# Reading a charged, greasy strand surface: a binder design story

How does a small helical protein hold on to a surface that is greasy in one spot and charged in the next? That is the problem posed by this site on a DUF3168 domain-containing protein from Coriobacteriia. Its strands offer an exposed tryptophan and isoleucines, but acids and lysines sit among them, and the neighbouring loops add more charge. A binder must bury nonpolar side chains without stranding a charge or a polar group.

Structures and outcomes alike are computed, not measured: each verdict on binding is a prediction drawn from a modelled interface.

Target sequence: MPRAVQRLSLAVFLGCLIDAIEQGTGTKCYDSPENRASPLYSVELQNTQPENTKTMYIDAISVWVHCISEPVRPYSNAKVLGMIQRLEQALADGFELPEPFSLYRTTFDGVQTLKKDETDEGHAIVGVTFRVCYGLRVK

Starting binder sequence: SFVDRALRNENYTRREFREVVRRFRALLADPRISEAEKARIREVYRFVSRRWRTRQAVAEIFIRNVRRRMRRGEGVSEQDRRRARELRRRYFEQ

Modelled complex:
Amino acid sequence: MPRAVQRLSLAVFLGCLIDAIEQGTGTKCYDSPENRASPLYSVELQNTQPENTKTMYIDAISVWVHCISEPVRPYSNAKVLGMIQRLEQALADGFELPEPFSLYRTTFDGVQTLKKDETDEGHAIVGVTFRVCYGLRVK
Amino acid sequence: SFVDRALRNENYTRREFREVVRRFRALLADPRISEAEKARIREVYRFVSRRWRTRQAVAEIFIRNVRRRMRRGEGVSEQDRRRARELRRRYFEQ
């Protein structure tokens, strides 16, 4: 019964990601942008892609992080830009996944959009790709 | 009421959404409405605005990705082309 590899549950991954964002930024993070008070982050899974190496099984998991800043008057992008920077800092050193999974690499794919809402809240969407090792290919 | 209808309608066009914003702002400027009622109106306004702008932003990224695939000669389904046209009409056309 030697199963070398079981793929990481996306629900478990997203839960770990949400916790990492909250702990590193001090701002609430959700799995959808619902009727919640700003400031907030929310995560949205985009896709997964296999990127195995000769020695490792790797999934690349692409995520959008919505950054919604508190309203300010007069409006400035400063609040939402600060949220983006704190998000980058919170994720820069990776985060723990349950054994045997490990976060191999985190890539900041960049700000996809940034706009002001009619309520003077900033709204940015940031792309991030996480590469997760879920096992060794050969023994 | 207008507030209840604004909560329920998830499919505003850009033109309709601008009218919704105008009406919310008129309610919030009305001295006959109590501050307690205005607090609720502000919460609904924030929710409706965030919902619409979130959908607009996601639509923009989808449309941009379809256009990029077409420029590169990559396969784009007729369903994706139709969806991109519908999203453009709803969120970006007047």

The binder is a 94-residue minibinder. Its helix 2 sets Phe17, Val21 and Arg25 against the target's Glu118. Its helix 3 does most of the remaining work, running from Tyr45 near target Thr119 to Arg64, which hydrogen-bonds to the backbone of target Gln112. Each round below tests a swap on the template, meaning the best-ranked design so far.

## Round 1: valine 58 to arginine

Binder Val58, on helix 3, packs against target Trp64. What happens when this small nonpolar side chain becomes a long, charged one?

Result: The swap is strongly disfavored by the calculation, and the template stays as it was. The model finds no arrangement it trusts, so there are no new contacts to read. Placing a charge where a greasy side chain met Trp64 may be costly in this setting, but that is only an inference.

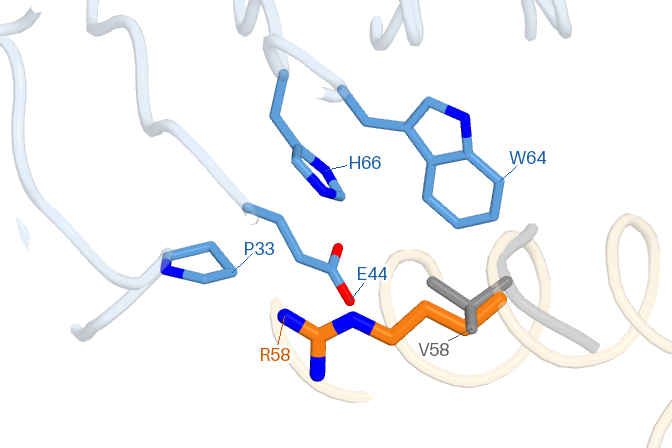
Valine 58 to arginine, with the old side chain in gray, the new one in orange and target residues Pro33, Glu44, Trp64 and His66 in blue; the variant is laid onto the earlier design's pose. Here and below, any dashes link polar atoms that lie close in one sampled model; the text goes by what most predictions agree on, which may be fewer bonds.

## Round 2: phenylalanine 17 to asparagine

Binder Phe17, on helix 2, rests against target Glu118. Can a smaller, polar side chain take its place?

Result: By the model, the variant is far less likely to bind, and the template is kept. Again no reliable placement emerges, so the new contacts are unknown. Asparagine gives up the bulk and nonpolar surface of phenylalanine, which probably matters here.

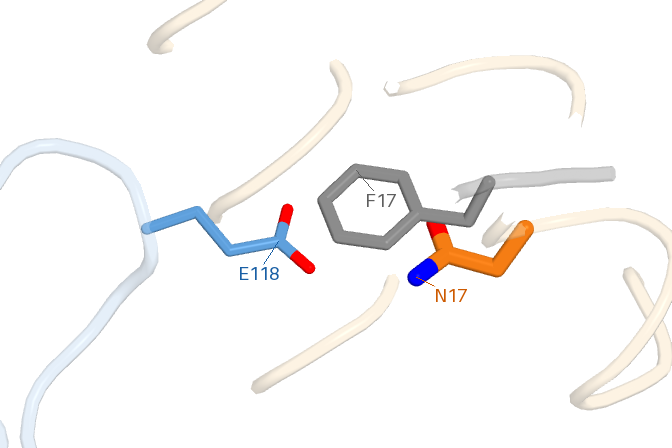
Phenylalanine 17 to asparagine, shown with target residue Glu118.

## Round 3: tyrosine 45 to phenylalanine

Binder Tyr45, near the start of helix 3, packs on target Thr119. The swap removes a single hydroxyl group and keeps the ring. Does so small a change matter?

Result: It ranks far better, and Phe45 enters the template. The ring now lies against target Glu118 as well as Thr119. A likely reason is that phenylalanine has no hydroxyl to be buried without a partner.

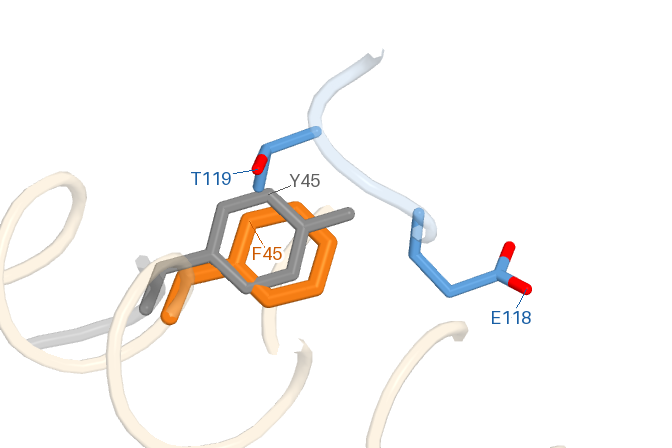
Tyrosine 45 to phenylalanine, shown with target residues Glu118 and Thr119.

## Round 4: tryptophan 52 to phenylalanine

Binder Trp52 is on helix 3 but has no lasting contact with the target. Can trimming it to a smaller aromatic ring affect binding at all?

Result: The swap is predicted to be helpful, and Phe52 joins the template. Phe52 does not touch the target either. Elsewhere, binder Ser49 gains a hydrogen bond to target Glu118, while binder Arg25 loses a salt bridge with that same residue. These contacts do not clearly explain the gain, and any effect of residue 52 itself must be indirect.

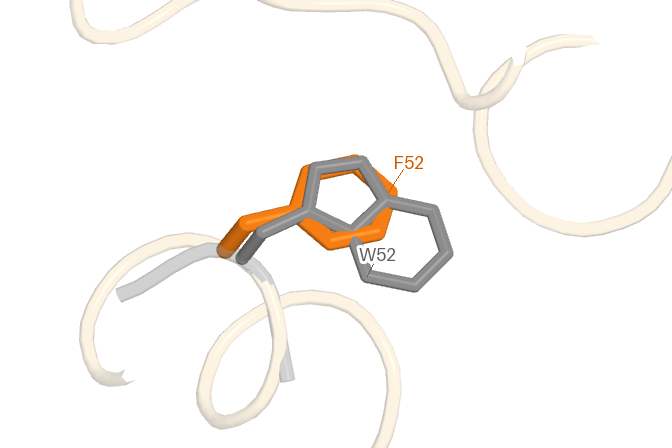
Tryptophan 52 to phenylalanine, with no target residue close enough to be drawn.

## Round 5: phenylalanine 45 to tyrosine

With Phe52 in place, binder Phe45 still packs on target Glu118 and Thr119. Does the template tolerate the hydroxyl's return?

Result: No: the modelled interaction gets much weaker, and Phe45 stays. Tyr45 reaches the same two target residues, so the list of contacts cannot account for the drop. The added polarity is the plainest suspect, in line with round 3.

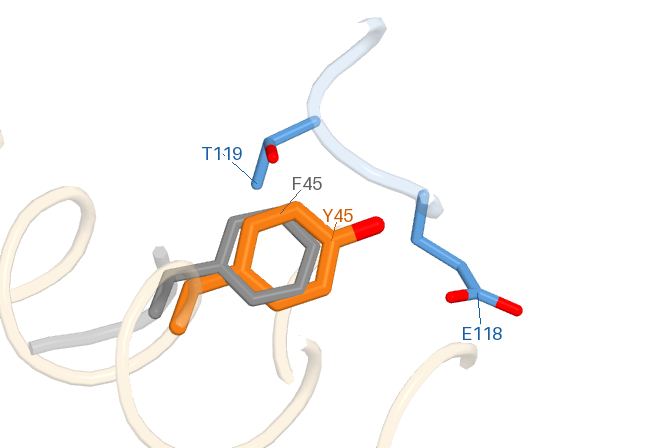
Phenylalanine 45 to tyrosine, shown with target residues Glu118 and Thr119.

## Round 6: alanine 57 to methionine, with valine 58 to arginine

Two neighbours on helix 3 change together. Binder Ala57 only grazes target Thr113 and Ile125, while Val58 packs on target Trp64. Arginine 58 has been tried alone, in an earlier template. How does it fare beside a methionine?

Result: The pair ranks better, and both swaps are carried forward. Met57 now packs across target Thr113, Lys115, His123, Ala124 and Ile125. Arg58 keeps the contact with Trp64 and adds a salt bridge with target Glu44. Methionine's longer nonpolar side chain plausibly covers surface that alanine left open, but this round cannot divide the credit between the two.

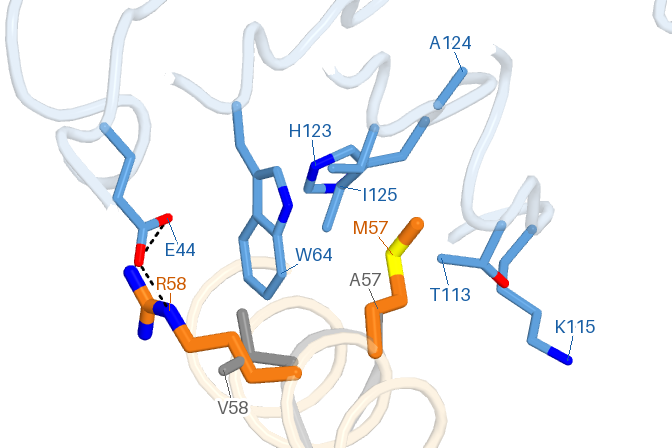
Alanine 57 to methionine and valine 58 to arginine, shown with target residues Glu44, Trp64, Thr113, Lys115, His123, Ala124 and Ile125.

## Round 7: arginine 51 to tyrosine, with glutamate 60 to aspartate

Binder Arg51 packs on target Glu34. Binder Glu60 makes a hydrogen bond to target Thr113 and a salt bridge with target Lys115. What if the first loses its charge and the second keeps its charge on a shorter side chain?

Result: The pair is predicted to be very harmful, and the template stands. The binder shifts in the model, and neither new residue holds a steady contact. Val21, Arg25 and Arg50 lose contacts too. Aspartate may be too short to reach what glutamate reached, but the blame cannot be assigned to either swap.

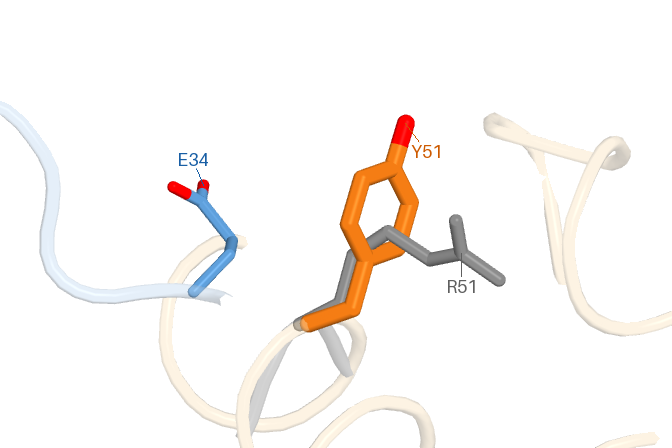
Arginine 51 to tyrosine, shown with target residue Glu34.

## Round 8: glutamate 43 to threonine

Binder Glu43, on helix 3, has no steady contact with the target. Does replacing its negative charge with a small, neutral side chain make any difference?

Result: The variant is more likely to bind, by the model, and Thr43 becomes part of the template. Thr43 touches nothing on the target, and the only listed change is a loss: binder Arg51 no longer packs on target Glu34. One possibility is that removing a negative charge eases repulsion from this acid-rich site, but the contacts do not show it.

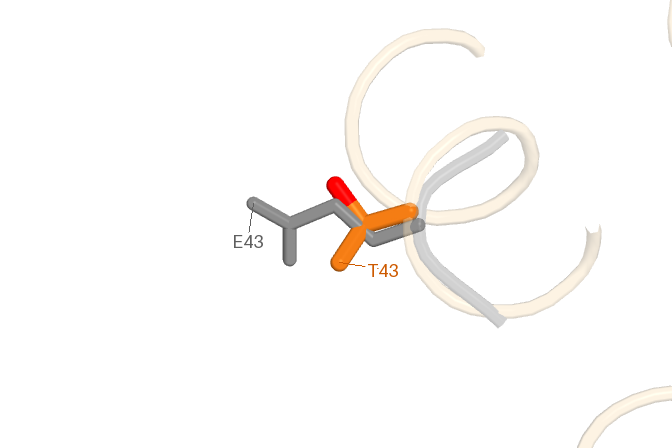
Glutamate 43 to threonine, with no target residue close enough to be drawn.

## Round 9: arginine 50 to lysine

Binder Arg50 is a hub of helix 3. Its side chain hydrogen-bonds to the backbone of target Glu34 and Arg36, packs on Ile68 and forms a salt bridge with Glu121, while its own backbone hydrogen-bonds to Asp117. Is a positive charge enough, or must it be arginine?

Result: Lysine is strongly disfavored by the calculation, so Arg50 remains. Lys50 keeps the packing on Ile68 and the salt bridge with Glu121 but loses the hydrogen bonds. Arginine can make more hydrogen bonds than lysine, which probably explains much of the difference.

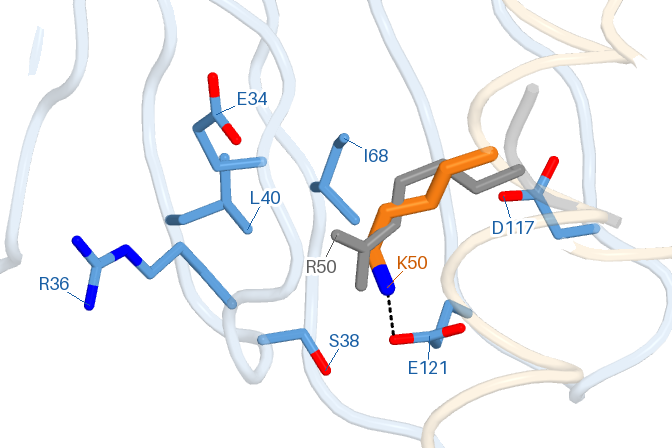
Arginine 50 to lysine, shown with target residues Glu34, Arg36, Ser38, Leu40, Ile68, Asp117 and Glu121.

## Round 10: phenylalanine 47 to leucine

Binder Phe47 lies against target Glu34 and Asn35, at the loop edge of the site. Does this spot need an aromatic ring?

Result: The swap is predicted to be harmless, ranking about level, and the template is unchanged. Leu47 meets the same two residues, and binder Arg51 gains a salt bridge with Glu34. It seems that nonpolar bulk suffices here, with or without a ring.

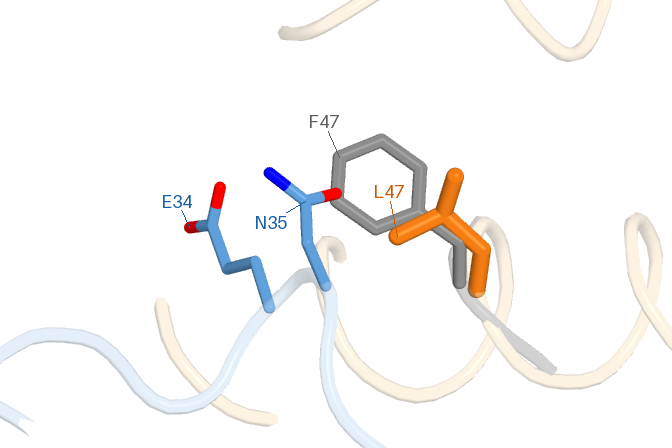
Phenylalanine 47 to leucine, shown with target residues Glu34 and Asn35.

## Round 11: methionine 57 to valine

Binder Met57 spans target Thr113, Lys115, His123, Ala124 and Ile125. Can a shorter nonpolar side chain do the same job?

Result: The modelled interaction gets far weaker, and Met57 stays. The binder takes up a different pose, in which Val57 packs on target Pro33 instead. Both side chains are nonpolar, so methionine's greater length is the likely advantage.

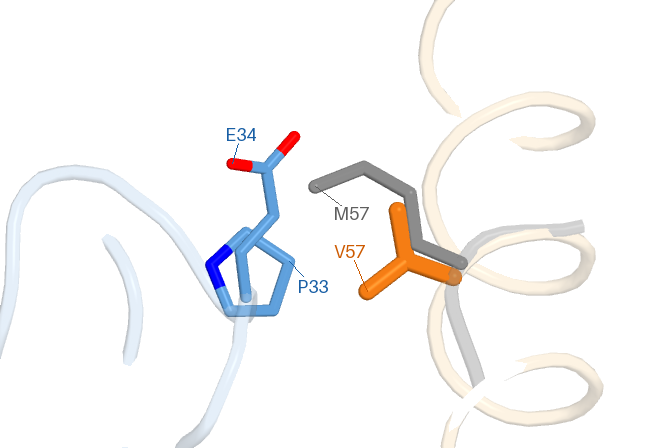
Methionine 57 to valine, shown with target residues Pro33 and Glu34, the old binder laid onto the new pose.

## Round 12: glutamate 60 to phenylalanine

Binder Glu60 pairs with target Lys115 and hydrogen-bonds to Thr113. Could a large aromatic side chain make up for the lost charge?

Result: This variant ranks far worse, and the template keeps Glu60. The pose changes, and Phe60 finds no lasting contact. Phenylalanine cannot form a salt bridge with Lys115, which is a probable part of the cost.

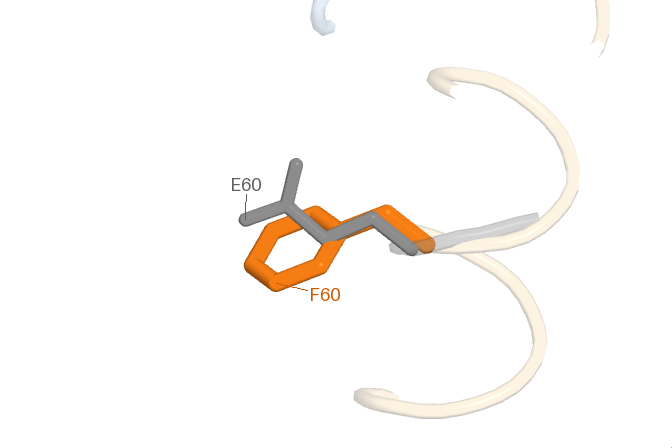
Glutamate 60 to phenylalanine, with the old binder laid onto the new pose and no target residue close enough to be drawn.

## Round 13: arginine 53 to glutamine

Binder Arg53 packs on target Lys115 and forms a salt bridge with target Glu118. How much is that charge worth?

Result: Very little, it seems: the calculation puts the variant level with the template, which is kept. Gln53 packs on target Asp117. The salt bridge is gone, as are hydrogen bonds to Asp117 from Ser49 and from the backbone of Arg50. This salt bridge looks dispensable, perhaps because binder Arg25 also pairs with Glu118.

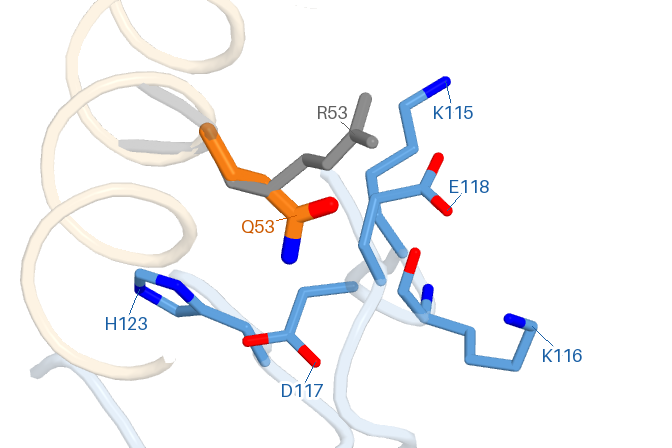
Arginine 53 to glutamine, shown with target residues Lys115, Lys116, Asp117, Glu118 and His123.

## Round 14: valine 3 to proline, with arginine 58 to valine

Binder Val3, on helix 1, touches nothing on the target. Arg58 packs on target Trp64 and pairs with Glu44. What is lost if Arg58 reverts to valine while Met57 stays?

Result: Nothing clear is lost; the pair ranks about the same, and the template stays. Val58 still packs on Trp64, while Arg51 gains packing and a salt bridge with target Glu34. With Met57 present, either side chain at 58 appears workable, though the proline swap clouds the comparison slightly.

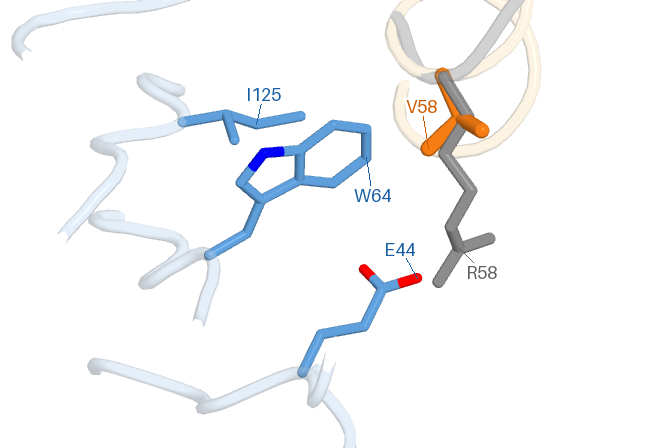
Arginine 58 to valine, shown with target residues Glu44, Trp64 and Ile125.

## Round 15: phenylalanine 45 to tyrosine, with methionine 57 to alanine

Both residues go back to their starting identities. Phe45 packs on target Glu118 and Thr119, and Met57 covers its five-residue patch. Can the rest of the template carry the interface?

Result: The pair is predicted to be severely harmful, and the template is retained. In a different pose, Tyr45 has no steady contact and Ala57 only brushes target Asn35. Losing nonpolar character at one position and nonpolar length at the other fits the result, but their shares cannot be separated.

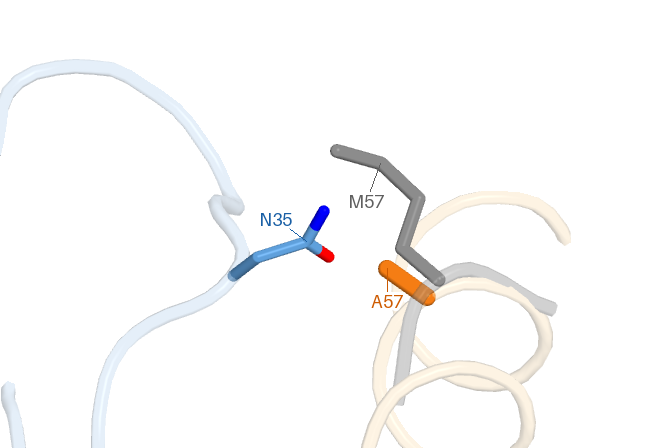
Methionine 57 to alanine, shown with target residue Asn35, the old binder laid onto the new pose.

## Round 16: isoleucine 61 to glutamine

Binder Ile61 packs on target Trp64, Gln112, Thr113 and Ile125. Would a polar side chain of similar reach serve?

Result: The variant ranks worse, a plain loss though not among the largest, and Ile61 stays. The pose changes: Gln61 hydrogen-bonds to the backbone of target Asn35 and Arg36 and packs on Asn35. Those new bonds do not seem to repay the lost nonpolar contact.

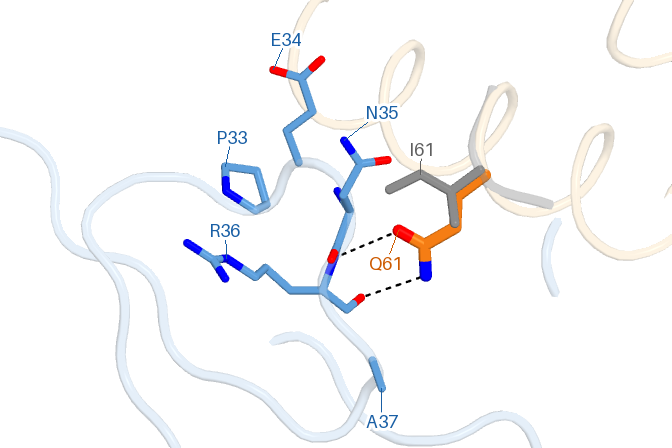
Isoleucine 61 to glutamine, shown with target residues Pro33, Glu34, Asn35, Arg36 and Ala37, the old binder laid onto the new pose.

## Round 17: methionine 57 to glutamate

Met57 covers a patch that includes target Lys115. Could an acid at this position use that positive charge?

Result: The calculation strongly disfavors it, and Met57 remains. In the altered pose, Glu57 lies against target Pro33 and Glu34, with its negative charge near Glu34's own. It hydrogen-bonds to Glu34's backbone but never meets Lys115. The loss of a long nonpolar side chain is the likeliest common thread with valine's failure here.

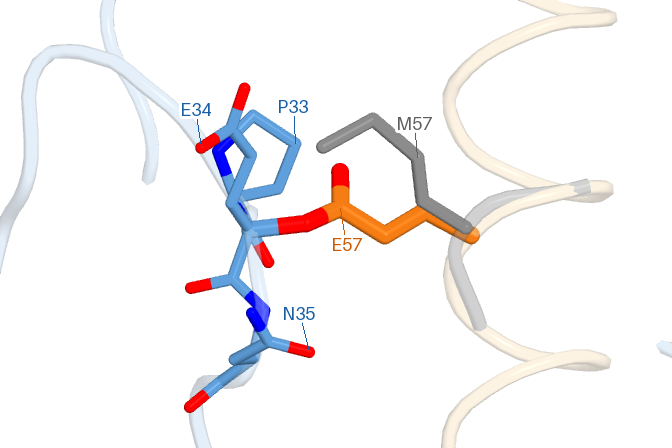
Methionine 57 to glutamate, shown with target residues Pro33, Glu34 and Asn35, the old binder laid onto the new pose.

## Round 18: arginine 14 to lysine, with serine 49 to alanine

Binder Arg14, on helix 2, has no steady target contact. Ser49 hydrogen-bonds to target Asp117 and to the backbone of Glu118. Are those bonds essential?

Result: The pair is predicted to be harmless, ranking about the same, and the template does not change. Ala49 merely grazes Asp117, Glu118 and Thr119, and Phe45 no longer packs on Glu118. Serine's hydrogen bonds therefore appear to add little, unless the lysine swap hides a small cost.

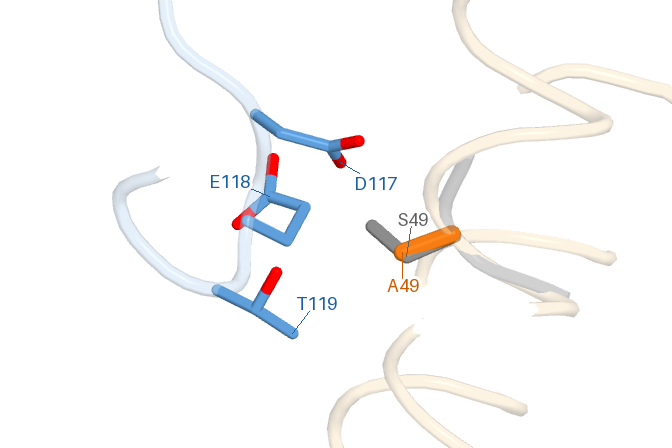
Serine 49 to alanine, shown with target residues Asp117, Glu118 and Thr119.

## The design that comes out on top

The best-ranked design is the template set in round 8. It differs from the start by five swaps: glutamate 43 to threonine, tyrosine 45 to phenylalanine, tryptophan 52 to phenylalanine, alanine 57 to methionine and valine 58 to arginine. It is predicted to bind far better than the starting design, and its modelled interface is confident.

Final binder sequence: SFVDRALRNENYTRREFREVVRRFRALLADPRISEAEKARIRTVFRFVSRRFRTRQMRAEIFIRNVRRRMRRGEGVSEQDRRRARELRRRYFEQ

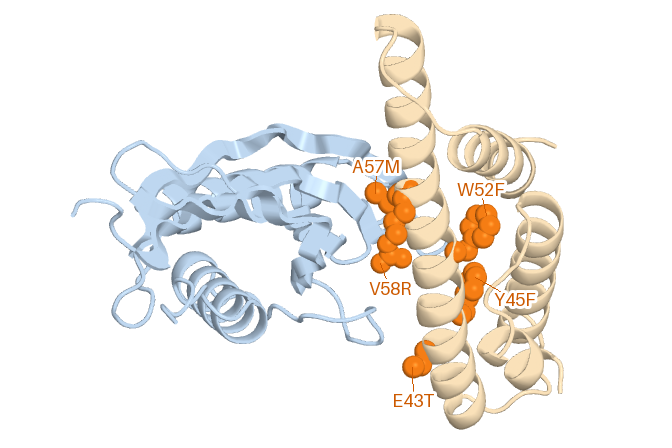
The whole final complex, with the target in pale blue, the binder in pale orange and the side chains that differ from the start as orange spheres.

## What this target wants from a binder

The predictions favor a nonpolar core along helix 3. Position 45 wants phenylalanine rather than tyrosine beside target Glu118 and Thr119. Position 57 wants the long, nonpolar methionine over Thr113, Lys115, His123, Ala124 and Ile125; valine and glutamate both fare badly, and so does alanine, though only alongside a second swap. Position 61 favors isoleucine against Trp64, and Phe17 on helix 2 looks worth keeping.

Around that core, two charged residues appear to matter most. Arg50 serves better than lysine, probably through its hydrogen bonds to the loop backbone. Glu60, facing Lys115, should not become phenylalanine; aspartate is doubtful, having been tested only with another swap.

Other positions look more forgiving. Phenylalanine and leucine rank alike at 47, as do arginine and glutamine at 53. Arginine and valine seem interchangeable at 58 once Met57 is present, and Ser49 seems replaceable by alanine, though each of those two comparisons included a second swap. Positions 43 and 52 improve the ranking without touching the target, for reasons the contacts leave open.

What the predictions advise against is adding polarity at 45, 57 or 61, shortening Met57, or assuming that a matching charge alone can replace Arg50.